# Antibody mutations against small ribosomal subunit protein bS16

The target is small ribosomal subunit protein bS16 from Desulforudis audaxviator: MAVKIRLKRMGAKRDPFYRIVVSDARSPRDGRFIEQIGYYDPLEEPARISVDEAKARVWLQQGAQMTETVRSLFKKSGVLERLGAERAEERG

The starting antibody Fv, numbered sequentially along each of VH and VL, is: VH: QVQLVQSGAEVKKPGASVKVSCKGSGYTFRKSVAHWVRQAPGQRLEWIGEIAPKYGFARYNQKFKGRVTLTVDISASTAYMELSSLRSEDTAVYYCARLLYNGKDRDIWGQGTLVTVSS VL: DVVMTQSPLSLPVTPGEPASISCRSSQSLNSTNSLYSLNWYLQKPGQSPQLLIYGISNRYSGVPDRFSGSGSGTDFTLKISRVEAEDVGVYYCMQRLYEPITFGQGTKVEIK

A model of the two together, with the target as the first chain:
């Protein structure tokens, strides 16, 4: 089953934020999701990101794919580096 | 003034639940993350979890294994922490806090709520 | 969990003399976002914790310049250049990079 980690747009027109969600790849972009694993608010200074990294790690180990946007966000925030380090250890 | 005011001390028996409230004032409650931290007698500070009202998202220290629930009432500018299946080792002072996020924020702690669990 | 280990746990000082508190983490706290790395708190007797230093070395608003923080990786230090009577209490380091947030054991500073 194809599972994606993606952003789901929330909030008001001039105060948007995003939920970071796990969903079936066949689901509509704005449809149901399996689980929320974080949030992202680009309008905070600095931008606010929160990720449940334990949950993210489990989903990635099960083959979930990050969208390009999520991957870029996780890279800039350091989340990807932390997940990659622990992921390498678990594979060993 | 910016402050967090917590509910009063509680005495509970093992197996019961406790719900501690934390009312914020002097800042935009909806846009702030509320943290909960406890301190058992003679022990270090221990993070329980956090809740972000704007984003509808809570994160928990796995140590509590689903015994803790964090909620908010945005209209009352109040955060709540409910801890269930209380044990004697849950005896502690429970703090709510708004931890520093950026240079314009304030780092604010409530006065603490003593929860005593005894038979 | 990231284990934070403080040294010493008890620190009697003479007023006017320097004090130094060490904090070590069980894994590196190096990060591109220093605001989430390591903070220092003081809990004065009968009070809630109060922030002294955030992001390893930044003094929080209103904190006297006799307090300074330094370090990187796994080794961090809080220094008080001249201890004053109002500096008594328990000092905690806190890491905020990894979930869960974790604190050191505390260092009790008291006047001898």
């Amino acid at each position: 089953m194809a599972v994606k980690i993606r952003l789901k747009r929330m909030g008001a027109k001039r105060d948007p934020f995003y939920r970071i969600v796990v969903s079936d790849a066949r689901s509509p972009r704005d449809g149901r999701f399996i689980e929320q694993i974080g949030y992202y608010d680009p309008l905070e200074e600095p931008a606010r990101i929160s990720v449940d990294e334990a949950k993210a790690r489990v989903w990635l180990q099960q083959g979930a794919q990050m969208t390009e946007t999520v991957r870029s966000l996780f890279k800039k925030s350091g989340v990807l580096e932390r997940l990659g380090a622990e992921r390498a250890e678990e594979r060993g | 003034q910016v402050q967090l005011v917590q509910s009063g001390a509680e005495v509970k028996k093992p197996g019961a639940s406790v719900k501690v409230s934390c009312k914020g004032s002097g800042y935009t409650f909806r846009k702030s993350v509320a943290h909960w931290v406890r301190q058992a007698p003679g022990q270090r500070l221990e993070w329980i979890g956090e809740i972000a009202p704007k984003y509808g998202f809570a994160r928990y220290n796995q140590k509590f294994k689903g015994r803790v629930t964090l909620t908010v009432d945005i209209s009352a500018s109040t955060a709540y922490m409910e801890l269930s299946s209380l044990r004697s080792e849950d005896t502690a002072v429970y703090y709510c806090a708004r931890l520093l996020y950026n240079g314009k924020d304030r780092d604010i702690w409530g006065q603490g709520t003593l929860v005593t669990v005894s038979s | 969990d990231v284990v934070m280990t403080q040294s010493p746990l008890s620190l009697p000082v003479t007023p006017g003399e320097p004090a130094s508190i060490s904090c070590r983490s069980s894994q590196s706290l190096n990060s591109t976002n220093s605001l989430y790395s390591l903070n220092w708190y003081l809990q004065k007797p009968g009070q809630s914790p109060q922030l002294l230093i955030y992001g390893i070395s930044n003094r929080y608003s209103g904190v006297p310049d006799r307090f300074s923080g330094s370090g990187s990786g796994t080794d961090f230090t809080l220094k008080i250049s001249r201890v004053e009577a109002e500096d008594v209490g328990v000092y905690y380091c806190m890491q905020r990079l990894y979930e869960p947030i974790t604190f050191g054991q505390g260092t009790k500073v008291e006047i001898k």

Every structure and binding outcome here is computed rather than measured.

## VH K to R at position 31 and G to D at 56

The mutant with VH K to R at position 31 and G to D at 56 is predicted to outbind the starting design. In CDR-H1, K31 only grazes target E44 and R48, whereas R31 forms salt bridges with target D15 and E44. In CDR-H2, G56 brushes target Q36, and D56 has no lasting contact.

Arginine's broad, positive guanidinium group plausibly suits this acidic patch, although the gain cannot be assigned to either mutation alone. Both are carried forward.

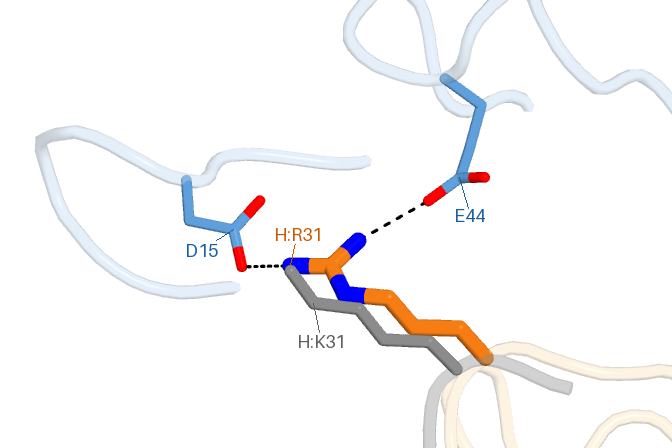
VH K to R at position 31 beside target D15 and E44, with the old side chain gray, the new one orange and target residues blue. Here and below, any dashes link polar atoms that lie close in one sampled model; the discussion ignores those that don't recur across predictions.

## VL E to Q at position 99

The predicted effect of VL E to Q at position 99, judged against the best design so far, is a slight improvement. E99, in CDR-L3, places a negative charge near target D52. Q99 instead hydrogen-bonds to the backbone of target V51 and E53 and rests against E53, while VL Y98 gains contact with target E86.

A neutral amide of similar size probably relieves the repulsion, and it can donate hydrogen bonds. The mutation is kept.

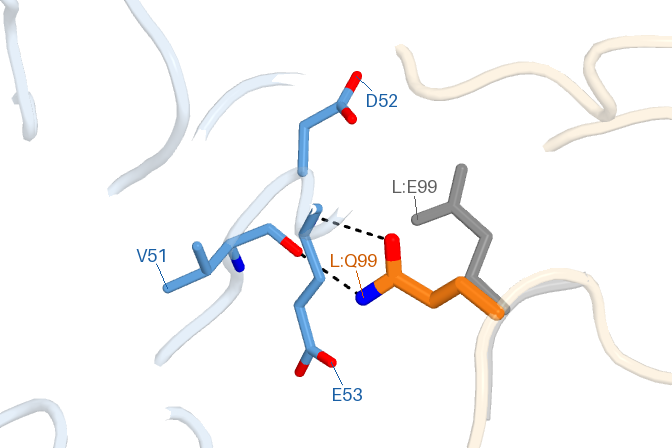
VL E to Q at position 99, with target V51, D52 and E53.

## VH Y to H at position 101; VL N to Y at 33 and S to P at 37

For binding the target, VH Y to H at position 101 with VL N to Y at 33 and S to P at 37 is predicted to be neutral. In CDR-H3, Y101 hydrogen-bonds to the backbone of target P46, A47 and R48. The smaller H101 keeps only the bond to P46 but still lies against P46 and R48.

In CDR-L1, N33 has no stable partner, whereas Y33 meets target S77, G78 and R82 and hydrogen-bonds to R82. Neither S37 nor P37 engages the target. Gains and losses may cancel, and the mutant is set aside.

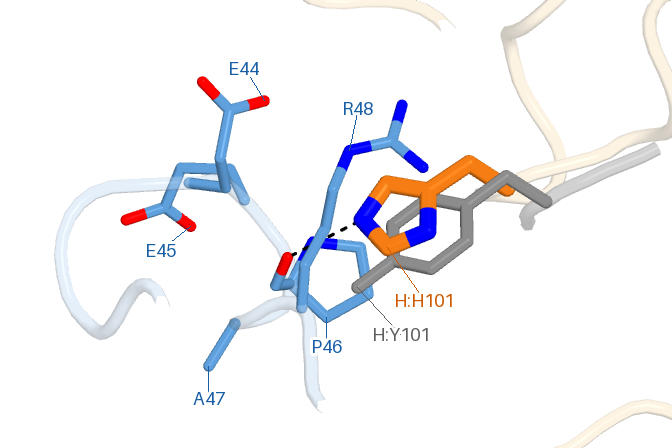
VH Y to H at position 101, with target E44 through R48.

## VH Y to W at position 101 and N to E at 102; VL Q to R at 99

Prediction flags a possible affinity loss for VH Y to W at position 101 and N to E at 102 with VL Q to R at 99. VH W101 still touches target P46 but gives up tyrosine's backbone hydrogen bonds and its contact with R48. VH E102 touches P46 as N102 does. VL R99 loses glutamine's hold on target V51 and E53.

Poorer pairing with the target backbone may explain the loss, though no mutation is isolated. None is kept.

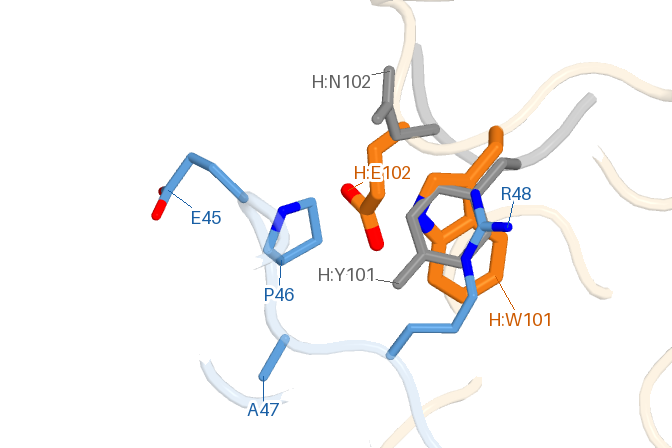
VH Y to W at position 101 and N to E at 102, with target E45 through R48.

## VL Q to R at position 27

The sequence containing VL Q to R at position 27 is expected to bind about as tightly as the best design so far. Q27, in CDR-L1, skims the target helix at E86 and E89, and R27 forms salt bridges with those residues. Elsewhere, hydrogen bonds from VH Y101 to target A47 and from VL L97 to target R82 disappear.

These losses, or the cost of stripping water from charged groups, may offset the new attraction. Q27 stays.

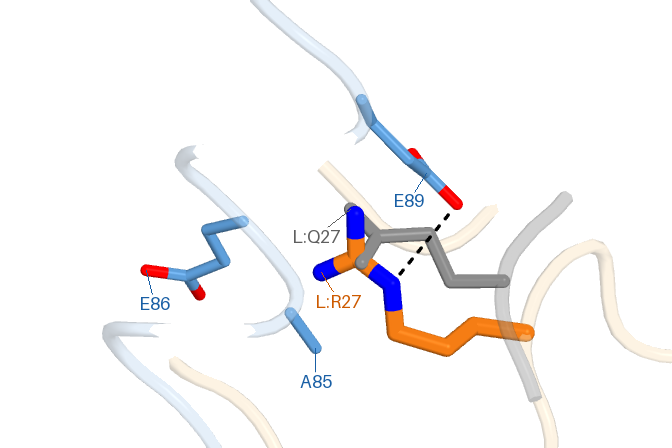
VL Q to R at position 27, with target A85, E86 and E89.

## VL Y to N at position 98

Relative to the best design so far, VL Y to N at position 98 is predicted to bind about the same. Y98, in CDR-L3, lies against target R82 and E86. The smaller N98 retains only R82, and neighboring VL Q99 gains a hydrogen bond to target E53. The aromatic ring appears dispensable, but the mutation is not adopted.

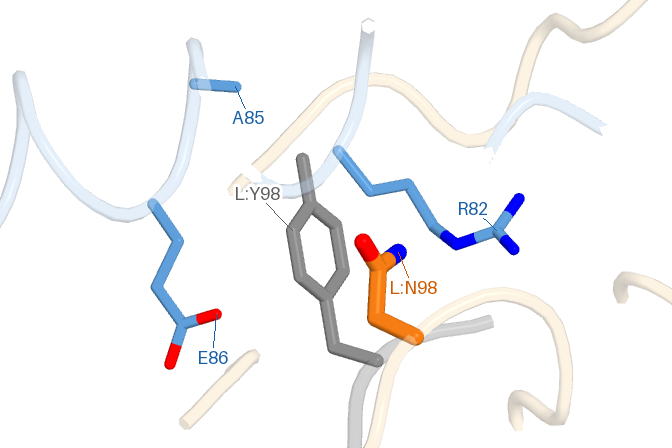
VL Y to N at position 98, with target R82, A85 and E86.

## VH E to F at position 50 and Y to R at 55; VL Q to K at 99

The mutant with VH E to F at position 50, VH Y to R at 55 and VL Q to K at 99 is predicted to fall far short of the best design so far. Before mutation, Y55 in CDR-H2 nestles among target F17, Y39, D41 and R48 and hydrogen-bonds to D41. VH E50 grazes target S50, and VL Q99 holds the backbone of target V51 and E53.

The mutant cannot be placed reliably on the target, so its contacts are unknown. Losing the well-fitted tyrosine is a plausible but unproven cause. The mutations are discarded.

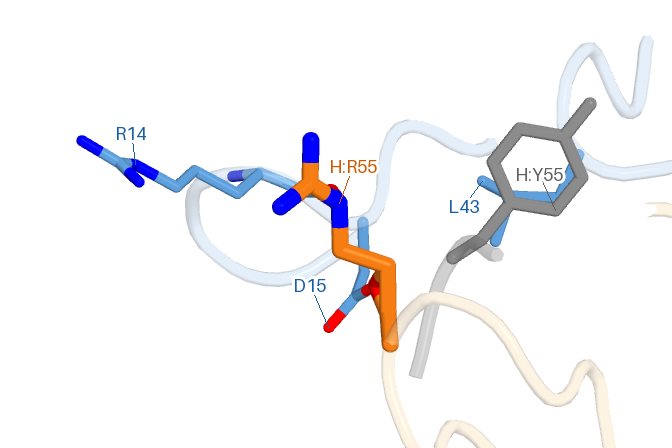
VH Y to R at position 55, with the old binder laid onto the new pose and target R14, D15 and L43 drawn.

## VH K to G at position 54 and D to E at 56; VL L to Q at 97

The computed effect of VH K to G at position 54 and D to E at 56 with VL L to Q at 97 is a large reduction in binding. K54, in CDR-H2, forms salt bridges with target D15 and D41 and leans on F17, whereas glycine keeps only a faint touch on F17. L97, in CDR-L3, rests on target R82 and hydrogen-bonds to it through its own backbone, but Q97 scarcely reaches it.

VH E56 turns a marginal contact with target R19 into a salt bridge without rescuing the mutant. Removing the positive charge from the acidic patch probably hurts, though the loss at R82 may too. Nothing is carried forward.

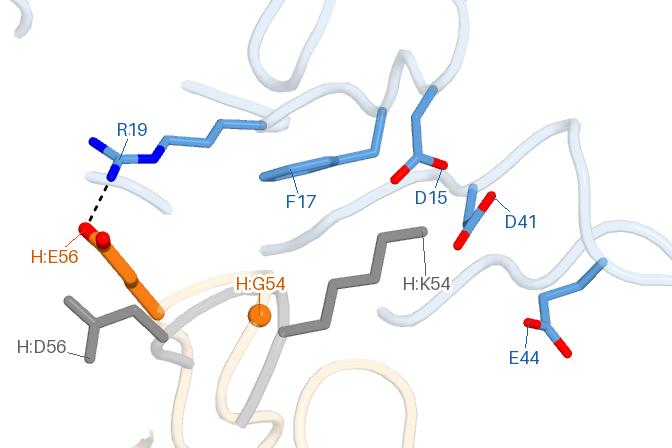
VH K to G at position 54 and D to E at 56, with target D15, F17, R19, D41 and E44.

## VH Y to F at position 55; VL Q to N at 99

As far as predicted binding goes, VH Y to F at position 55 with VL Q to N at 99 is strongly detrimental. VH F55 stays against target F17, Y39 and D41, and its backbone gains a hydrogen bond to R19, but the hydrogen bond to D41 and the contact with R48 vanish. The shorter VL N99 leaves target V51 and E53 and merely brushes E86. VH R31 also loses its salt bridges.

Even conservative mutations can apparently unsettle polar contacts across the interface. Neither is kept.

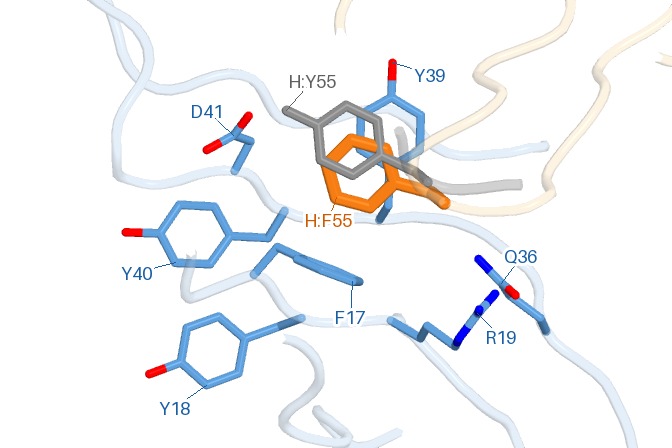
VH Y to F at position 55, with target residues including F17, R19, Y39 and D41.

## VH Y to F at position 55 alone

On its own, VH Y to F at position 55 is flagged for a predicted affinity loss. The ring again meets target F17, Y39 and D41 while losing the D41 hydrogen bond and the R48 contact. VH R31 and K54 lose their salt bridges to target D15, with R31 pairing with D41 instead.

This mutant isolates the tyrosine hydroxyl, which seems to help organize the surrounding contacts. The loss is smaller than in the preceding mutant, suggesting that VL N99 adds harm there. VH Y55 stays.

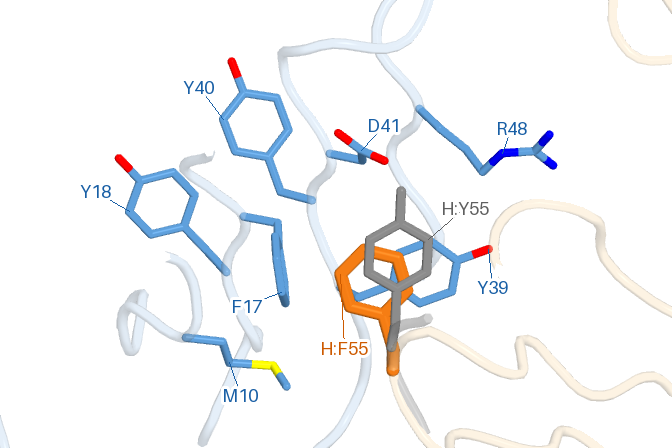
VH Y to F at position 55, with target residues including F17, Y39, D41 and R48.

## VL N to Y at position 30

The sequence containing VL N to Y at position 30 is modelled as binding with essentially unchanged tightness. Neither residue at this CDR-L1 site makes a lasting target contact, so the added ring presumably has little to offer. Elsewhere, VH D56 gains a salt bridge with target R19, while VH R31 loses those with D15 and E44. The mutation is not retained.

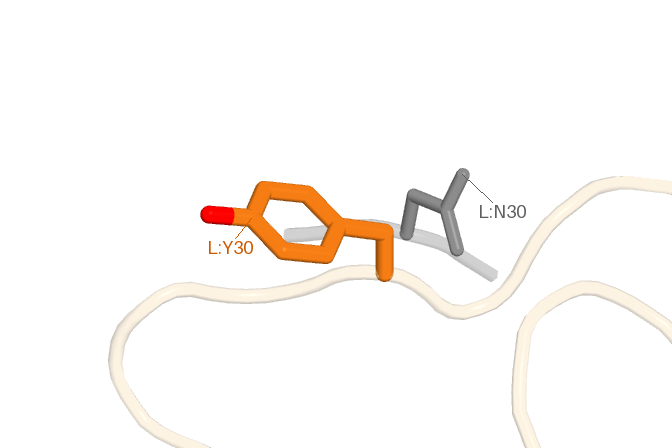
VL N to Y at position 30, with no target residue near enough to draw.

## VH R to K at position 31; VL Y to F at 60 and Q to H at 99

Relative to the best design so far, VH R to K at position 31 with VL Y to F at 60 and Q to H at 99 is expected to bind about equally well. VH K31 gives up the salt bridges to target D15 and E44. VL H99 leaves target V51 and E53 and only skims E86. Position 60, in CDR-L2, has no steady contact either way.

New contacts from VL N33 to target K76, S77 and G78 may compensate. In this combination, at least, neither VH R31 nor VL Q99 is essential. The best design so far is unchanged.

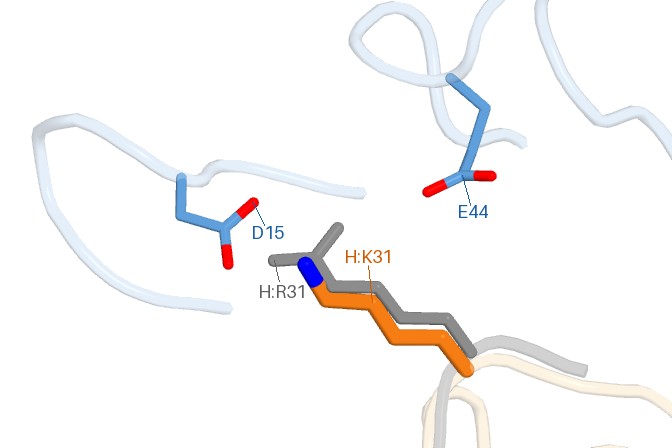
VH R to K at position 31, with target D15 and E44.

## VH K to R at position 54 and D to E at 105

The mutant with VH K to R at position 54 and D to E at 105 is predicted to match the best design so far. R54 preserves lysine's salt bridges to target D15 and D41 and its contact with F17, adding a hydrogen bond to the D15 backbone. In CDR-H3, D105 has no stable partner, while the longer E105 brings its negative charge near target E44.

Either positive residue seems to serve at VH 54, though repulsion at 105 could mask a benefit. Neither mutation is adopted.

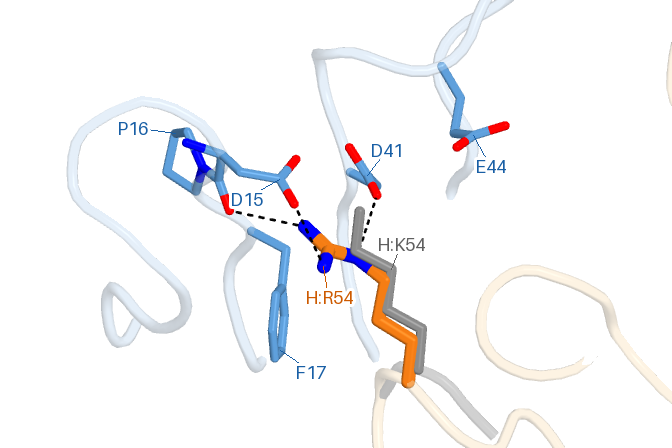
VH K to R at position 54, with target D15, P16, F17, D41 and E44.

## VH V to Y at position 33; VL Q to Y at 27

Judged against the best design so far, the predicted effect of VH V to Y at position 33 with VL Q to Y at 27 is reduced binding. Glancing contacts become fuller ones: VH Y33, in CDR-H1, presses on target Y39 and R48, and VL Y27 on target E86 and E89. However, VH Y55 loses target R48, VH R31 its salt bridge to E44, and VH R59 its contact with D52.

The added bulk may displace useful interactions, though neither ring can be blamed alone. Both mutations are dropped.

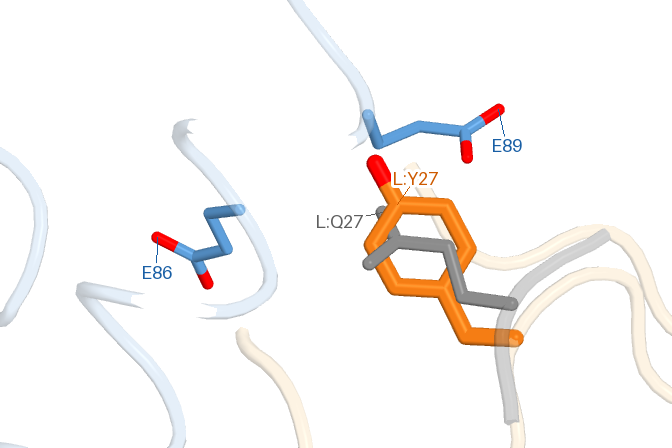
VL Q to Y at position 27, with target E86 and E89.

## VH Y to H at position 101; VL N to Q at 30 and S to P at 37

For binding the target, VH Y to H at position 101 with VL N to Q at 30 and S to P at 37 is predicted to be slightly beneficial. VH H101 again lies against target P46 and R48, keeping the hydrogen bond to the P46 backbone but losing those to A47 and R48. VL positions 30 and 37 make no lasting target contact before or after.

The contacts do not explain the gain, and VH H101 and VL P37 also occur in an earlier, neutral mutant. All three mutations are carried forward.

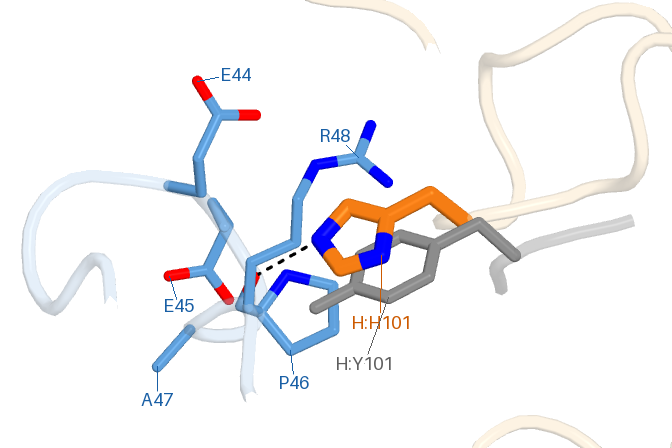
VH Y to H at position 101, with target E44 through R48.

## The best design and what the target favors

The best design overall carries VH R31, D56 and H101 with VL Q30, P37 and Q99. It is predicted to bind far better than the starting design, and its interface is modelled with confidence.

Its sequence is: VH: QVQLVQSGAEVKKPGASVKVSCKGSGYTFRRSVAHWVRQAPGQRLEWIGEIAPKYDFARYNQKFKGRVTLTVDISASTAYMELSSLRSEDTAVYYCARLLHNGKDRDIWGQGTLVTVSS VL: DVVMTQSPLSLPVTPGEPASISCRSSQSLQSTNSLYPLNWYLQKPGQSPQLLIYGISNRYSGVPDRFSGSGSGTDFTLKISRVEAEDVGVYYCMQRLYQPITFGQGTKVEIK

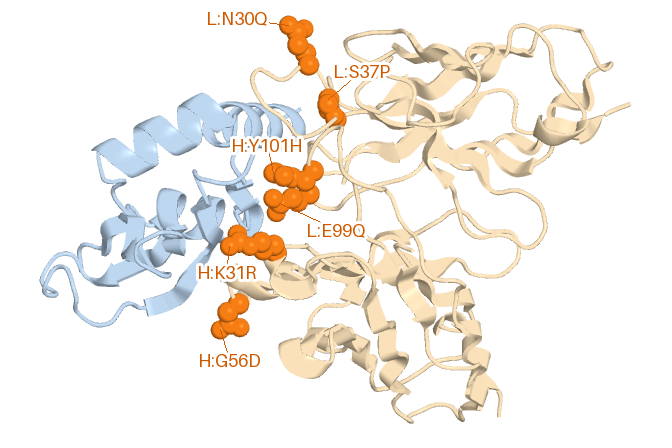
The whole final complex, with the target pale blue, the binder pale orange and side chains that differ from the start as orange spheres.

The predictions favor an interface built around CDR-H2. The clearest preference is tyrosine at VH 55, with its ring against target F17 and Y39 and its hydroxyl bonded to D41. Beside it, lysine or arginine at VH 54 complements target D15 and D41. Arginine at VH 31 extends that pairing to E44, although lysine is tolerated in one combination. VH F57 covers target Q36 through Y39, and VH R59 meets target S50 and D52, but alternatives at these positions are untested.

Along the target backbone, the predictions accept tyrosine or histidine at VH 101, which can both rest on and hydrogen-bond to target P46. Near target D52, they slightly prefer neutral glutamine to glutamate at VL 99. VL L97 and Y98 meet target R82, though the ring at 98 is optional.

The predictions argue against removing the VH 55 hydroxyl. Less certainly, because these mutations come in combinations, they disfavor glycine at VH 54, tryptophan at VH 101, tyrosine at VH 33 and asparagine at VL 99. Extra salt bridges to target E86 and E89 bring no predicted gain, so a new contact is best weighed against those it may displace.